# Fitting a Nanobody to the Helices of an S23 Ribosomal Protein

How do you grip a helical surface where greasy side chains lie among charged ones? Covering the hydrocarbon can be favorable, but taking water away from a lysine or glutamate has a cost. That was the problem posed by our target, the S23 ribosomal protein from Mesotoga, or possibly one domain of it.

The target sequence: MEFKNLIIWQKAVELAESVYSLIHKFPSFETFGLGNQLRKASVSIPSNIAEGSARGHAKEYIQFLYQSRGSLAEVITQVELAMKFGYAEASETLKIDALCVELSKMINLTITSLKSKLVRS

The starting nanobody: QVQLVETGGGLVQPGGSLKLSCAASGSIFSAYGMGWYRQAPGKQRELVATMSTLGSADSEDSVKGRFTISRDNAKNTVYLQMNSLKPEDTAVYYCNALRLLSPGSNYWGQGTQVTVSS

Predicted starting complex, target first:
Amino acid sequence: MEFKNLIIWQKAVELAESVYSLIHKFPSFETFGLGNQLRKASVSIPSNIAEGSARGHAKEYIQFLYQSRGSLAEVITQVELAMKFGYAEASETLKIDALCVELSKMINLTITSLKSKLVRS
Amino acid sequence: QVQLVETGGGLVQPGGSLKLSCAASGSIFSAYGMGWYRQAPGKQRELVATMSTLGSADSEDSVKGRFTISRDNAKNTVYLQMNSLKPEDTAVYYCNALRLLSPGSNYWGQGTQVTVSS
């Protein structure tokens, strides 16, 4: 199946879009600082989902999902920092928070499902 | 300060219906994702349904087609409509509010008992 049909991938792309919108509000001195870090982390989530699903092996897919989960933790941390630094208000992060909650659940569920299939075989 | 109050539990016969309610503060309702969990005797607490801050609703496969989460923005309340109830649905049902980013937390109500038996 083409990875673009995966709900988990679609939600990860939505998160990246929301993160990019938030970064537009950052001061220019953060372009290569927090802004750059946050862009990279947000892009890595859907990228690792797509690469893992395309490889066709459950063990590899699990490894790429762990990488996406790590990048998701980076996004959460860096958006938190943006709020503490005054670059974003809490009200401006509602969609990002909702997507992070959804993605965390989907990634964990997918990992559990893939591990369960490996044990049965 | 966050408070979640569940109501609507009770005893019902198999095939019956119940509607659970969870009243939340306005700040919780607008900023937190809401969910319903249940814990049957001797089992782990499990997710039943979720409602995102953006209004996206989902029910878990074990109850899909029978349970529906919904919200009333005017009353800052989320609901769990439970239809076609089975003895296996007997559990304490908990309301949950979750936000990861500050000023976020993971809040739980006290729970409401649902018992399905003849």

Every structure and outcome here was predicted by computer, and none was tested experimentally. Numbering runs sequentially along each chain, without an antibody scheme.

At the start, the binder's CDR3 loop made most of the contacts, with Leu100 and Leu101 against a largely hydrophobic target patch and Ser102 at the target's Glu80. Each variant was compared with the reference, the best design so far, and only an improvement was carried forward.

## 1. L100H + S102I

With L100H + S102I, predicted binding was sharply reduced. The binder's Leu100 had rested on target Cys100 and Val101, while Ser102 hydrogen-bonded to Glu80 through both backbone and side chain. Histidine is more polar than leucine and isoleucine has no hydroxyl, so both were plausible mismatches. No reliable pose emerged to confirm that.

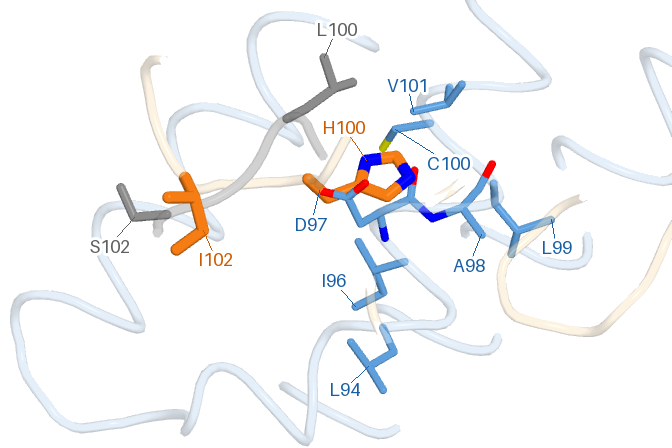
L100H + S102I laid onto the earlier pose near target Asp97, Cys100 and Val101, with old side chains gray, new ones orange and target residues blue. Throughout, dashed lines are the polar contacts of just the one model drawn; the discussion ignores those that don't recur across predictions.

## 2. T53A + D58W

T53A + D58W was expected to be a much stronger binder. In CDR2, Asp58 had lacked a steady partner, whereas tryptophan lay against target Met106 and Leu109. Position 53 only grazed the target before and after. The binder's Thr50 and Ser56 gained hydrogen bonds to target Lys105 and Lys11, respectively, while CDR3 lost Thr93. Covering a second hydrophobic patch seems the likeliest explanation, though the mutations came together. This became the reference.

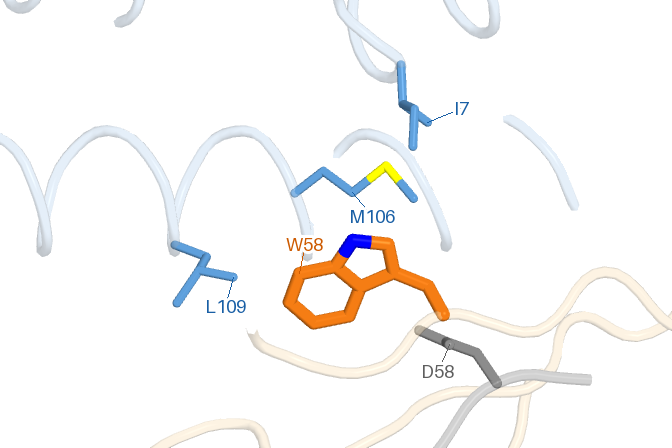
D58W with target Ile7, Met106 and Leu109.

## 3. L101Y + S102G

L101Y + S102G was predicted to impair binding severely. Leu101 had nestled among target Ile76, Val79, Met83 and Asp97. Tyrosine kept most of those neighbors and hydrogen-bonded to the backbone of Ile76, but Gly102 lost both bonds to target Glu80. Losing that anchor and loosening the loop may have outweighed anything the ring offered.

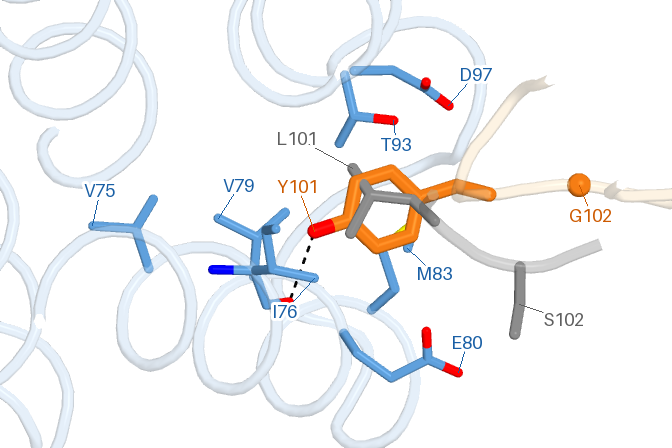
L101Y + S102G with target Ile76, Val79, Glu80 and Met83.

## 4. G35Y + L54Q

Predicted binding was far weaker for G35Y + L54Q. The binder's Gly35 had just brushed target Lys105, and Leu54 had leaned on Lys95 and Ala98. The variant could not be placed with confidence. Tyrosine may have crowded the interface, or glutamine may have been too polar to replace leucine.

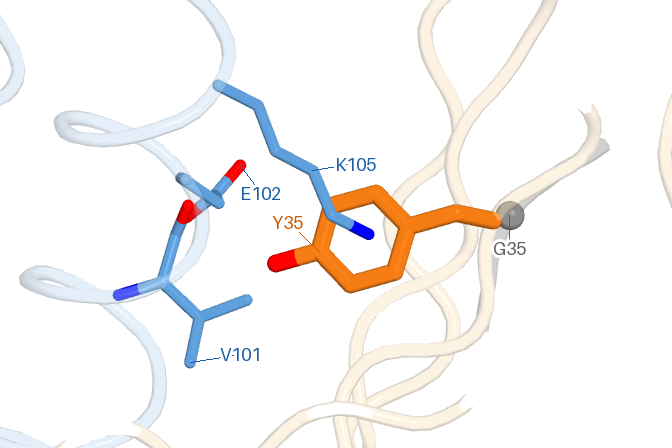
G35Y laid onto the earlier pose near target Val101, Glu102 and Lys105.

## 5. A53P + R99Q

A53P + R99Q greatly reduced predicted binding. Ala53 had scarcely reached target Ala98, while Arg99 lay against Asp97. Proline restricts a loop's backbone, and glutamine removes a positive charge beside an acid. Either could have mattered, but the new pose was too uncertain to say.

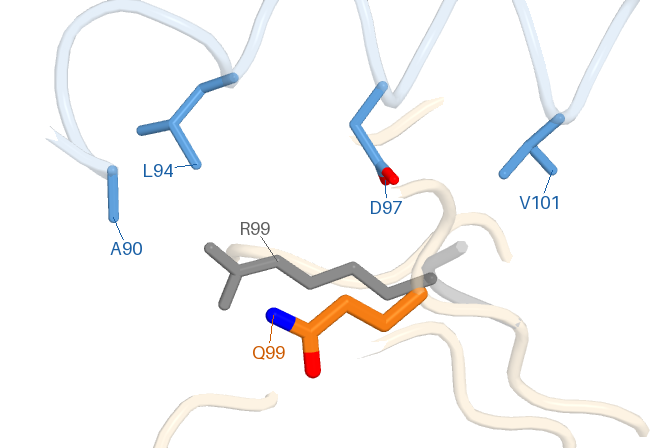
R99Q laid onto the earlier pose near target Leu94, Asp97 and Val101.

## 6. W58D + S102A

Next came W58D + S102A, expected to be a far weaker binder. It removed the ring covering target Met106 and Leu109, along with the hydroxyl bonded to Glu80. No dependable pose remained, perhaps because two separate footholds were weakened at once.

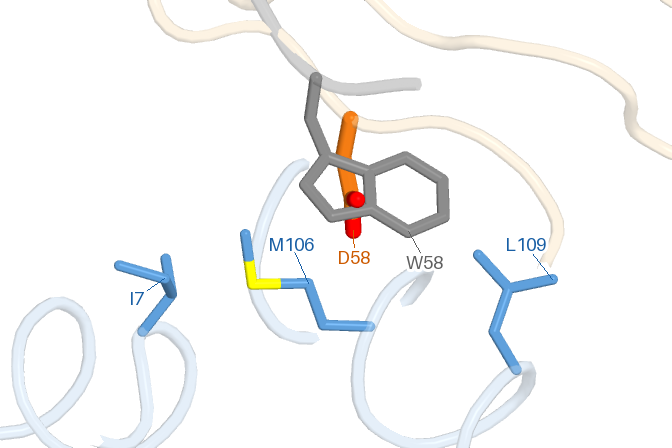
W58D with target Ile7, Met106 and Leu109.

## 7. A53T + L100I

For A53T + L100I, predicted binding fell steeply. Yet Ile100, like leucine, touched target Ile76, Cys100 and Val101 and kept the backbone hydrogen bond to Asp97. Thr53 merely skimmed target Leu94 and Ala98. The contacts did not explain the loss, although both new residues branch close to the backbone, which might have strained their loops.

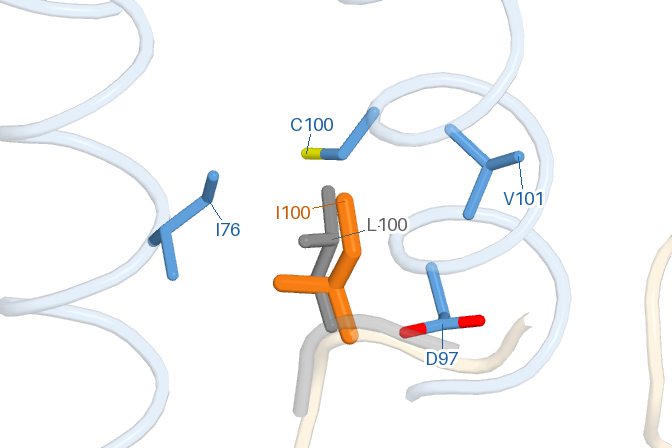
L100I with target Ile76, Asp97, Cys100 and Val101.

## 8. A31L + S56R

A31L + S56R was predicted to impair binding heavily. Ala31, in CDR1, had been at the fringe of target Leu94 and Asp97, while Ser56 hydrogen-bonded to Lys11 and Glu102. Arginine might suit the glutamate, but it would bring bulk and like charge toward the lysine. Without a credible pose, that remained a guess.

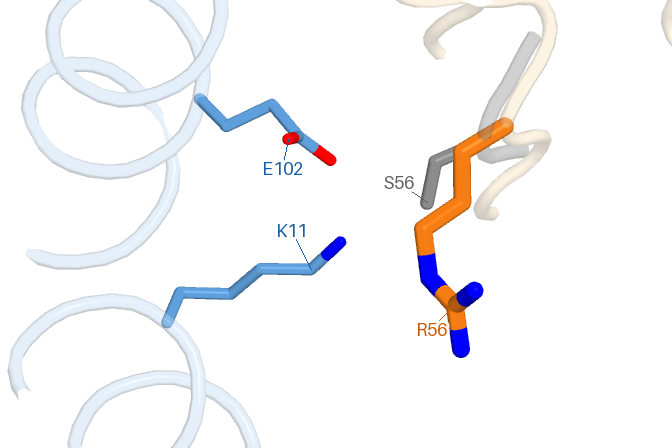
S56R laid onto the earlier pose near target Lys11 and Glu102.

## 9. T50I + L98E

Predicted binding was improved by T50I + L98E. Position 50 traded its hydrogen bond with target Lys105 for packing against Glu102, Lys105 and Met106. The binder's Glu98 kept leucine's contact with target Val101 and added a salt bridge to Lys105.

That lysine also gained hydrogen bonds from the binder's Tyr37 and Asn96. Elsewhere, binder Leu47 reached Leu109, and Ser56 lost its bond to Glu102. The pair apparently served both halves of a lysine, with hydrocarbon along its stem and polar partners at its tip. Both mutations entered the reference.

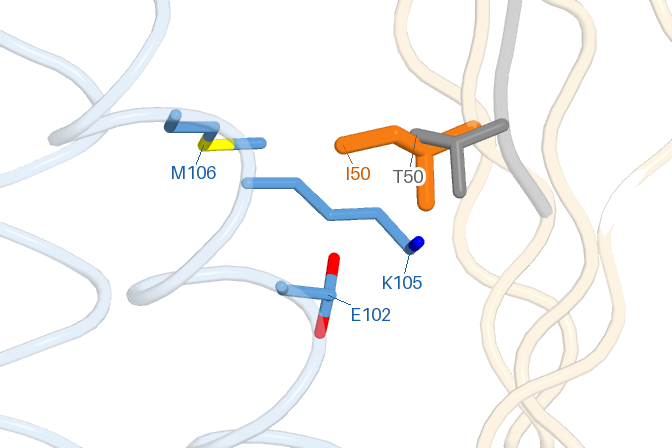
T50I with target Glu102, Lys105 and Met106.

## 10. E98R + S102K

With E98R + S102K, predicted binding was much weaker, and the pose was unresolved. Arginine replaced the acid paired with target Lys105, presumably turning attraction into repulsion. Lysine at 102 could in principle pair with target Glu80, but its long chain may have been a poor substitute for serine's short-range hydrogen bond.

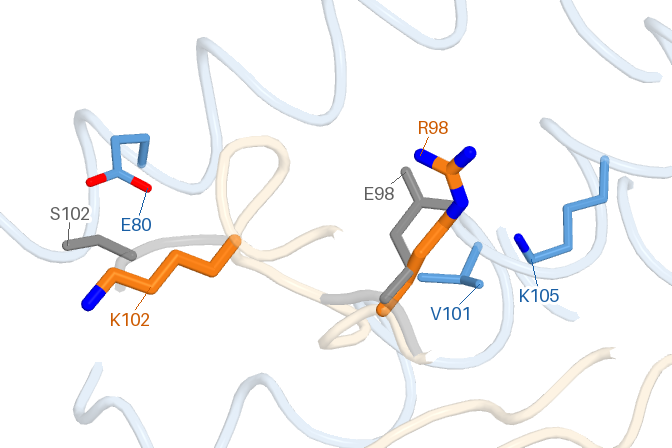
E98R + S102K laid onto the earlier pose near target Glu80, Val101 and Lys105.

## 11. R99T + L101S

R99T + L101S cut predicted binding drastically. In the reference, Arg99 formed a salt bridge with target Asp97, and Leu101 covered Ile76, Val79 and Met83. Small hydroxyl-bearing residues supply neither that charge nor that greasy bulk, which may be why no convincing pose was found.

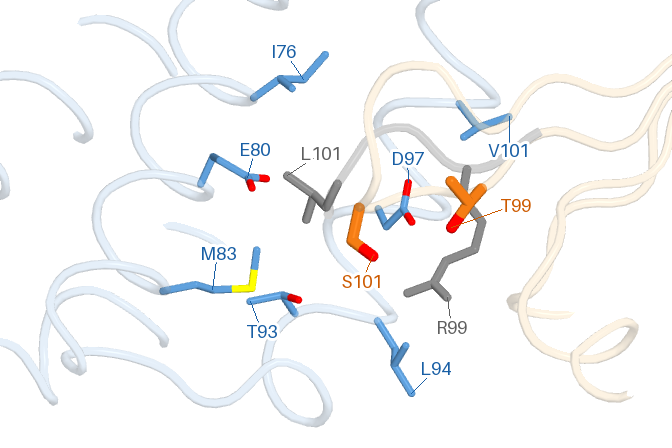
R99T + L101S laid onto the earlier pose near target Ile76, Met83 and Asp97.

## 12. A53Y + L100I

The variant A53Y + L100I was expected to be a much weaker binder. Tyr53 reached further than alanine, settling on target Leu94 and Ala98, but Ile100 lost target Cys100. Despite extra packing elsewhere in CDR3, the binder's Ser52 lost Glu102, Leu54 lost Ala98, and Tyr37 lost its bond to Lys105. The ring may have displaced its neighbors, though L100I, shared with variant 7, was also a suspect.

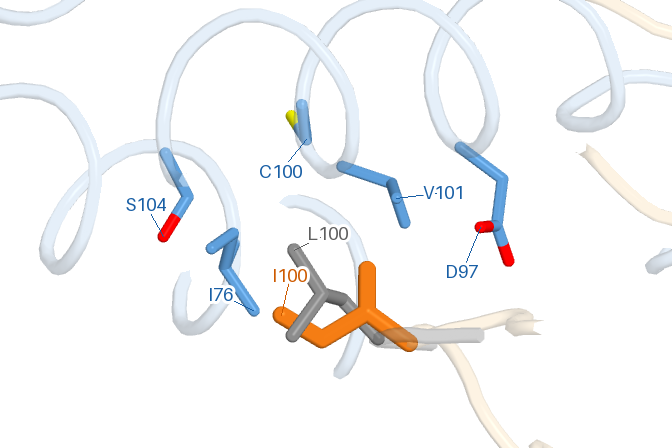
L100I with target Ile76, Cys100, Val101 and Ser104.

## 13. A31I + L54I

A31I + L54I was predicted to improve binding. Ala31 had no steady contact, whereas isoleucine reached target Leu94. Ile54 touched the same leucine while retaining Lys95 and Ala98. The binder's Ser56 also regained its bond to Glu102, and Arg99 added packing against Asp97. Two hydrophobic side chains from different loops probably sheltered Leu94 together. This became the new reference.

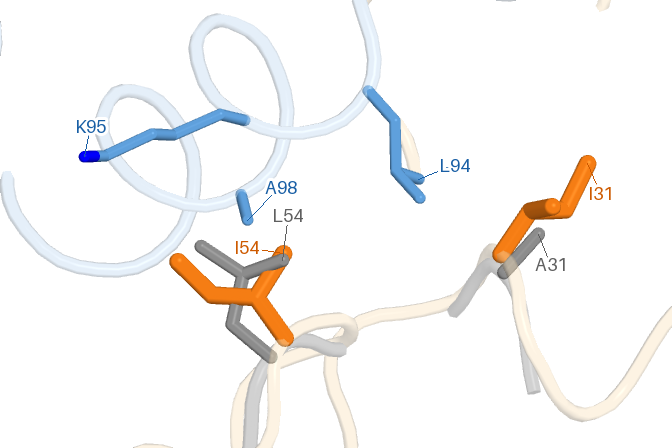
A31I + L54I with target Leu94, Lys95 and Ala98.

## 14. G33L + S102R

Predicted binding dropped markedly with G33L + S102R. Where Gly33 had only brushed target Val101, leucine pressed against Val101, Glu102 and Lys105. Arg102 formed a salt bridge with target Glu80 but approached the positive Lys84. Meanwhile, the binder's Ile50, Ile54 and Asn96 lost contact with Met106, Leu94 and Lys105, respectively. Crowding and repulsion could both have contributed.

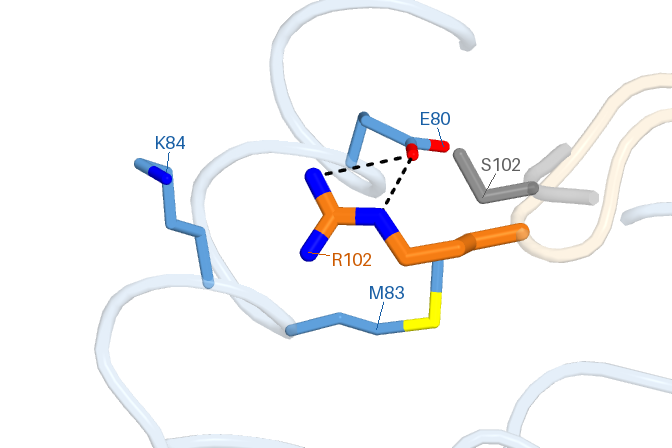
S102R with target Glu80, Met83 and Lys84.

## 15. S52T + I54S

S52T + I54S left predicted binding greatly reduced. Thr52 kept serine's contact with target Glu102 and added Lys11. Ser54 abandoned target Leu94, Lys95 and Ala98 for a hydrogen bond to Lys11. The binder seemed to shift: Ser56 lost both hydrogen bonds and Leu100 left Ile76. New contacts with target Glu102, Leu109 and Ser113 apparently did not compensate.

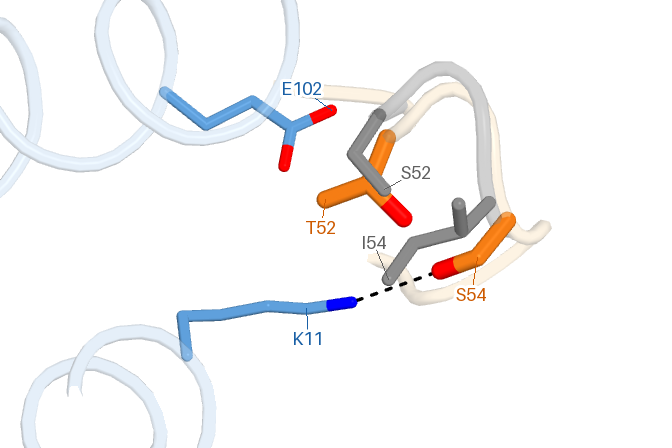
S52T + I54S with target Lys11 and Glu102, the old binder laid onto the new pose.

## 16. A53T + W58T

For A53T + W58T, predicted binding was far weaker. Thr58 hardly reached target Met106 and Leu109, which tryptophan had covered. Thr53 sat more firmly on target Ala98 than alanine had, but the binder's Ile31 lost Leu94, and Ile54 lost Lys95 and Ala98. Too little bulk at 58, too much at 53, or both could account for this.

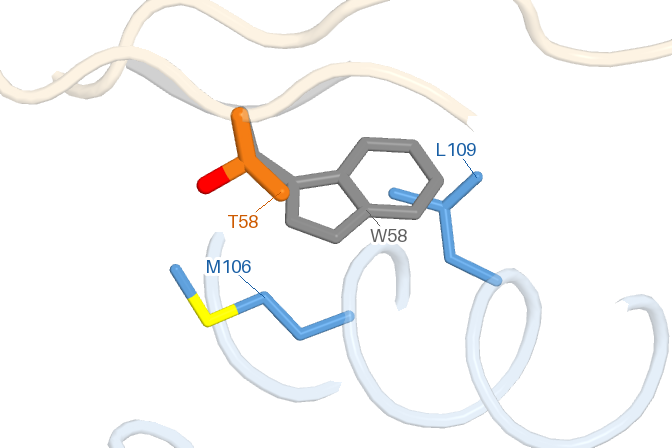
W58T with target Met106 and Leu109, the old binder laid onto the new pose.

## 17. S52Q + W58Y

S52Q + W58Y was predicted to impair binding substantially, and it yielded no trustworthy pose. Tyrosine offered target Met106 and Leu109 a smaller, more polar ring, while glutamine needed more room than serine beside Glu102. We cannot tell whether tyrosine alone would have been tolerated.

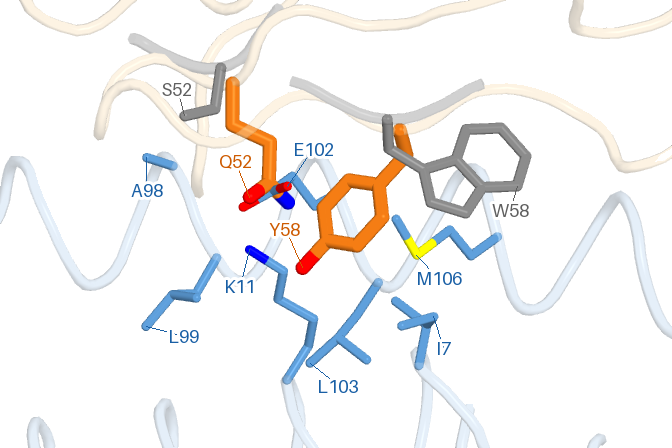
S52Q + W58Y laid onto the earlier pose near target Lys11, Glu102 and Met106.

## 18. W58D + E98V

W58D + E98V was expected to be a far weaker binder. Neither new residue held a steady contact, so the packing on target Met106 and Leu109 disappeared along with the salt bridge to Lys105. The binder's Leu47 and Ile50 also let go of that lysine, while CDR3 regained Thr93. The interface seemed to retreat toward its starting arrangement.

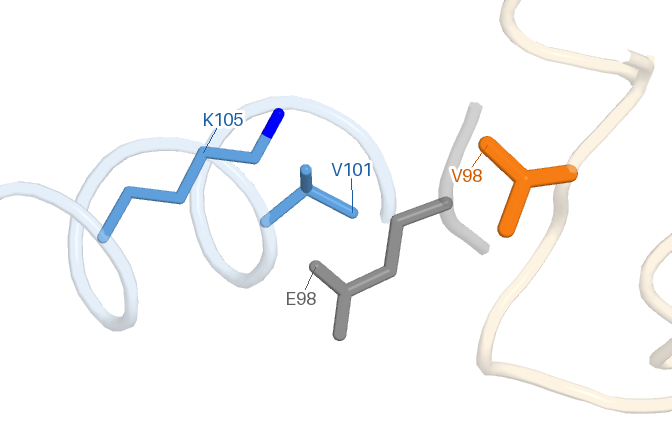
E98V with target Val101 and Lys105.

## What the predictions favor

The best design was variant 13, carrying A31I + T50I + T53A + L54I + D58W + L98E. Its interface was confidently modelled, and its predicted binding was much stronger than at the start.

Its sequence: QVQLVETGGGLVQPGGSLKLSCAASGSIFSIYGMGWYRQAPGKQRELVAIMSAIGSAWSEDSVKGRFTISRDNAKNTVYLQMNSLKPEDTAVYYCNAERLLSPGSNYWGQGTQVTVSS

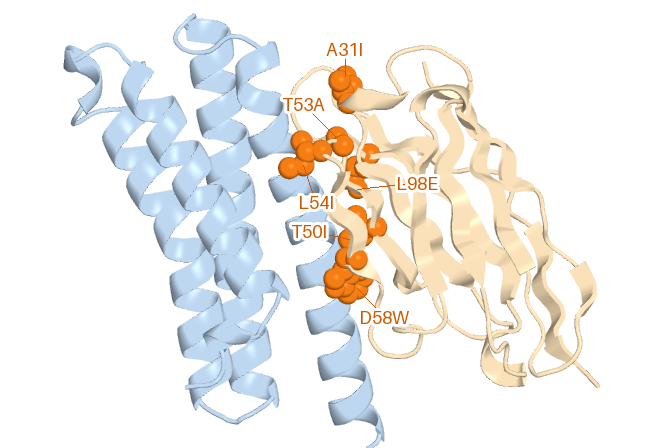
The final complex, with the target pale blue, the binder pale orange and side chains that differ from the start as orange spheres.

So what did this target want? Mutations always came in pairs, so individual preferences remain inferences. The predictions favored hydrophobic cover in three places: binder Leu100 and Leu101 on the patch around target Ile76, Trp58 on Met106 and Leu109, and Ile31 and Ile54 around Leu94.

They also favored well-placed partners for the target's charges. Lys105 took binder Glu98, Tyr37 and Asn96 at its tip, with Leu47 and Ile50 alongside. Asp97 took Arg99 and the CDR3 backbone, Glu80 took Ser102, and Lys11 and Glu102 shared Ser56.

The predictions argued against enlarging binder positions 33, 35, 52 and 53, putting small or polar residues at the hydrophobic anchors, swapping Leu100 for isoleucine, and bringing positive charge toward the target's lysines. Above all, they favored new contacts that left the main anchors in place.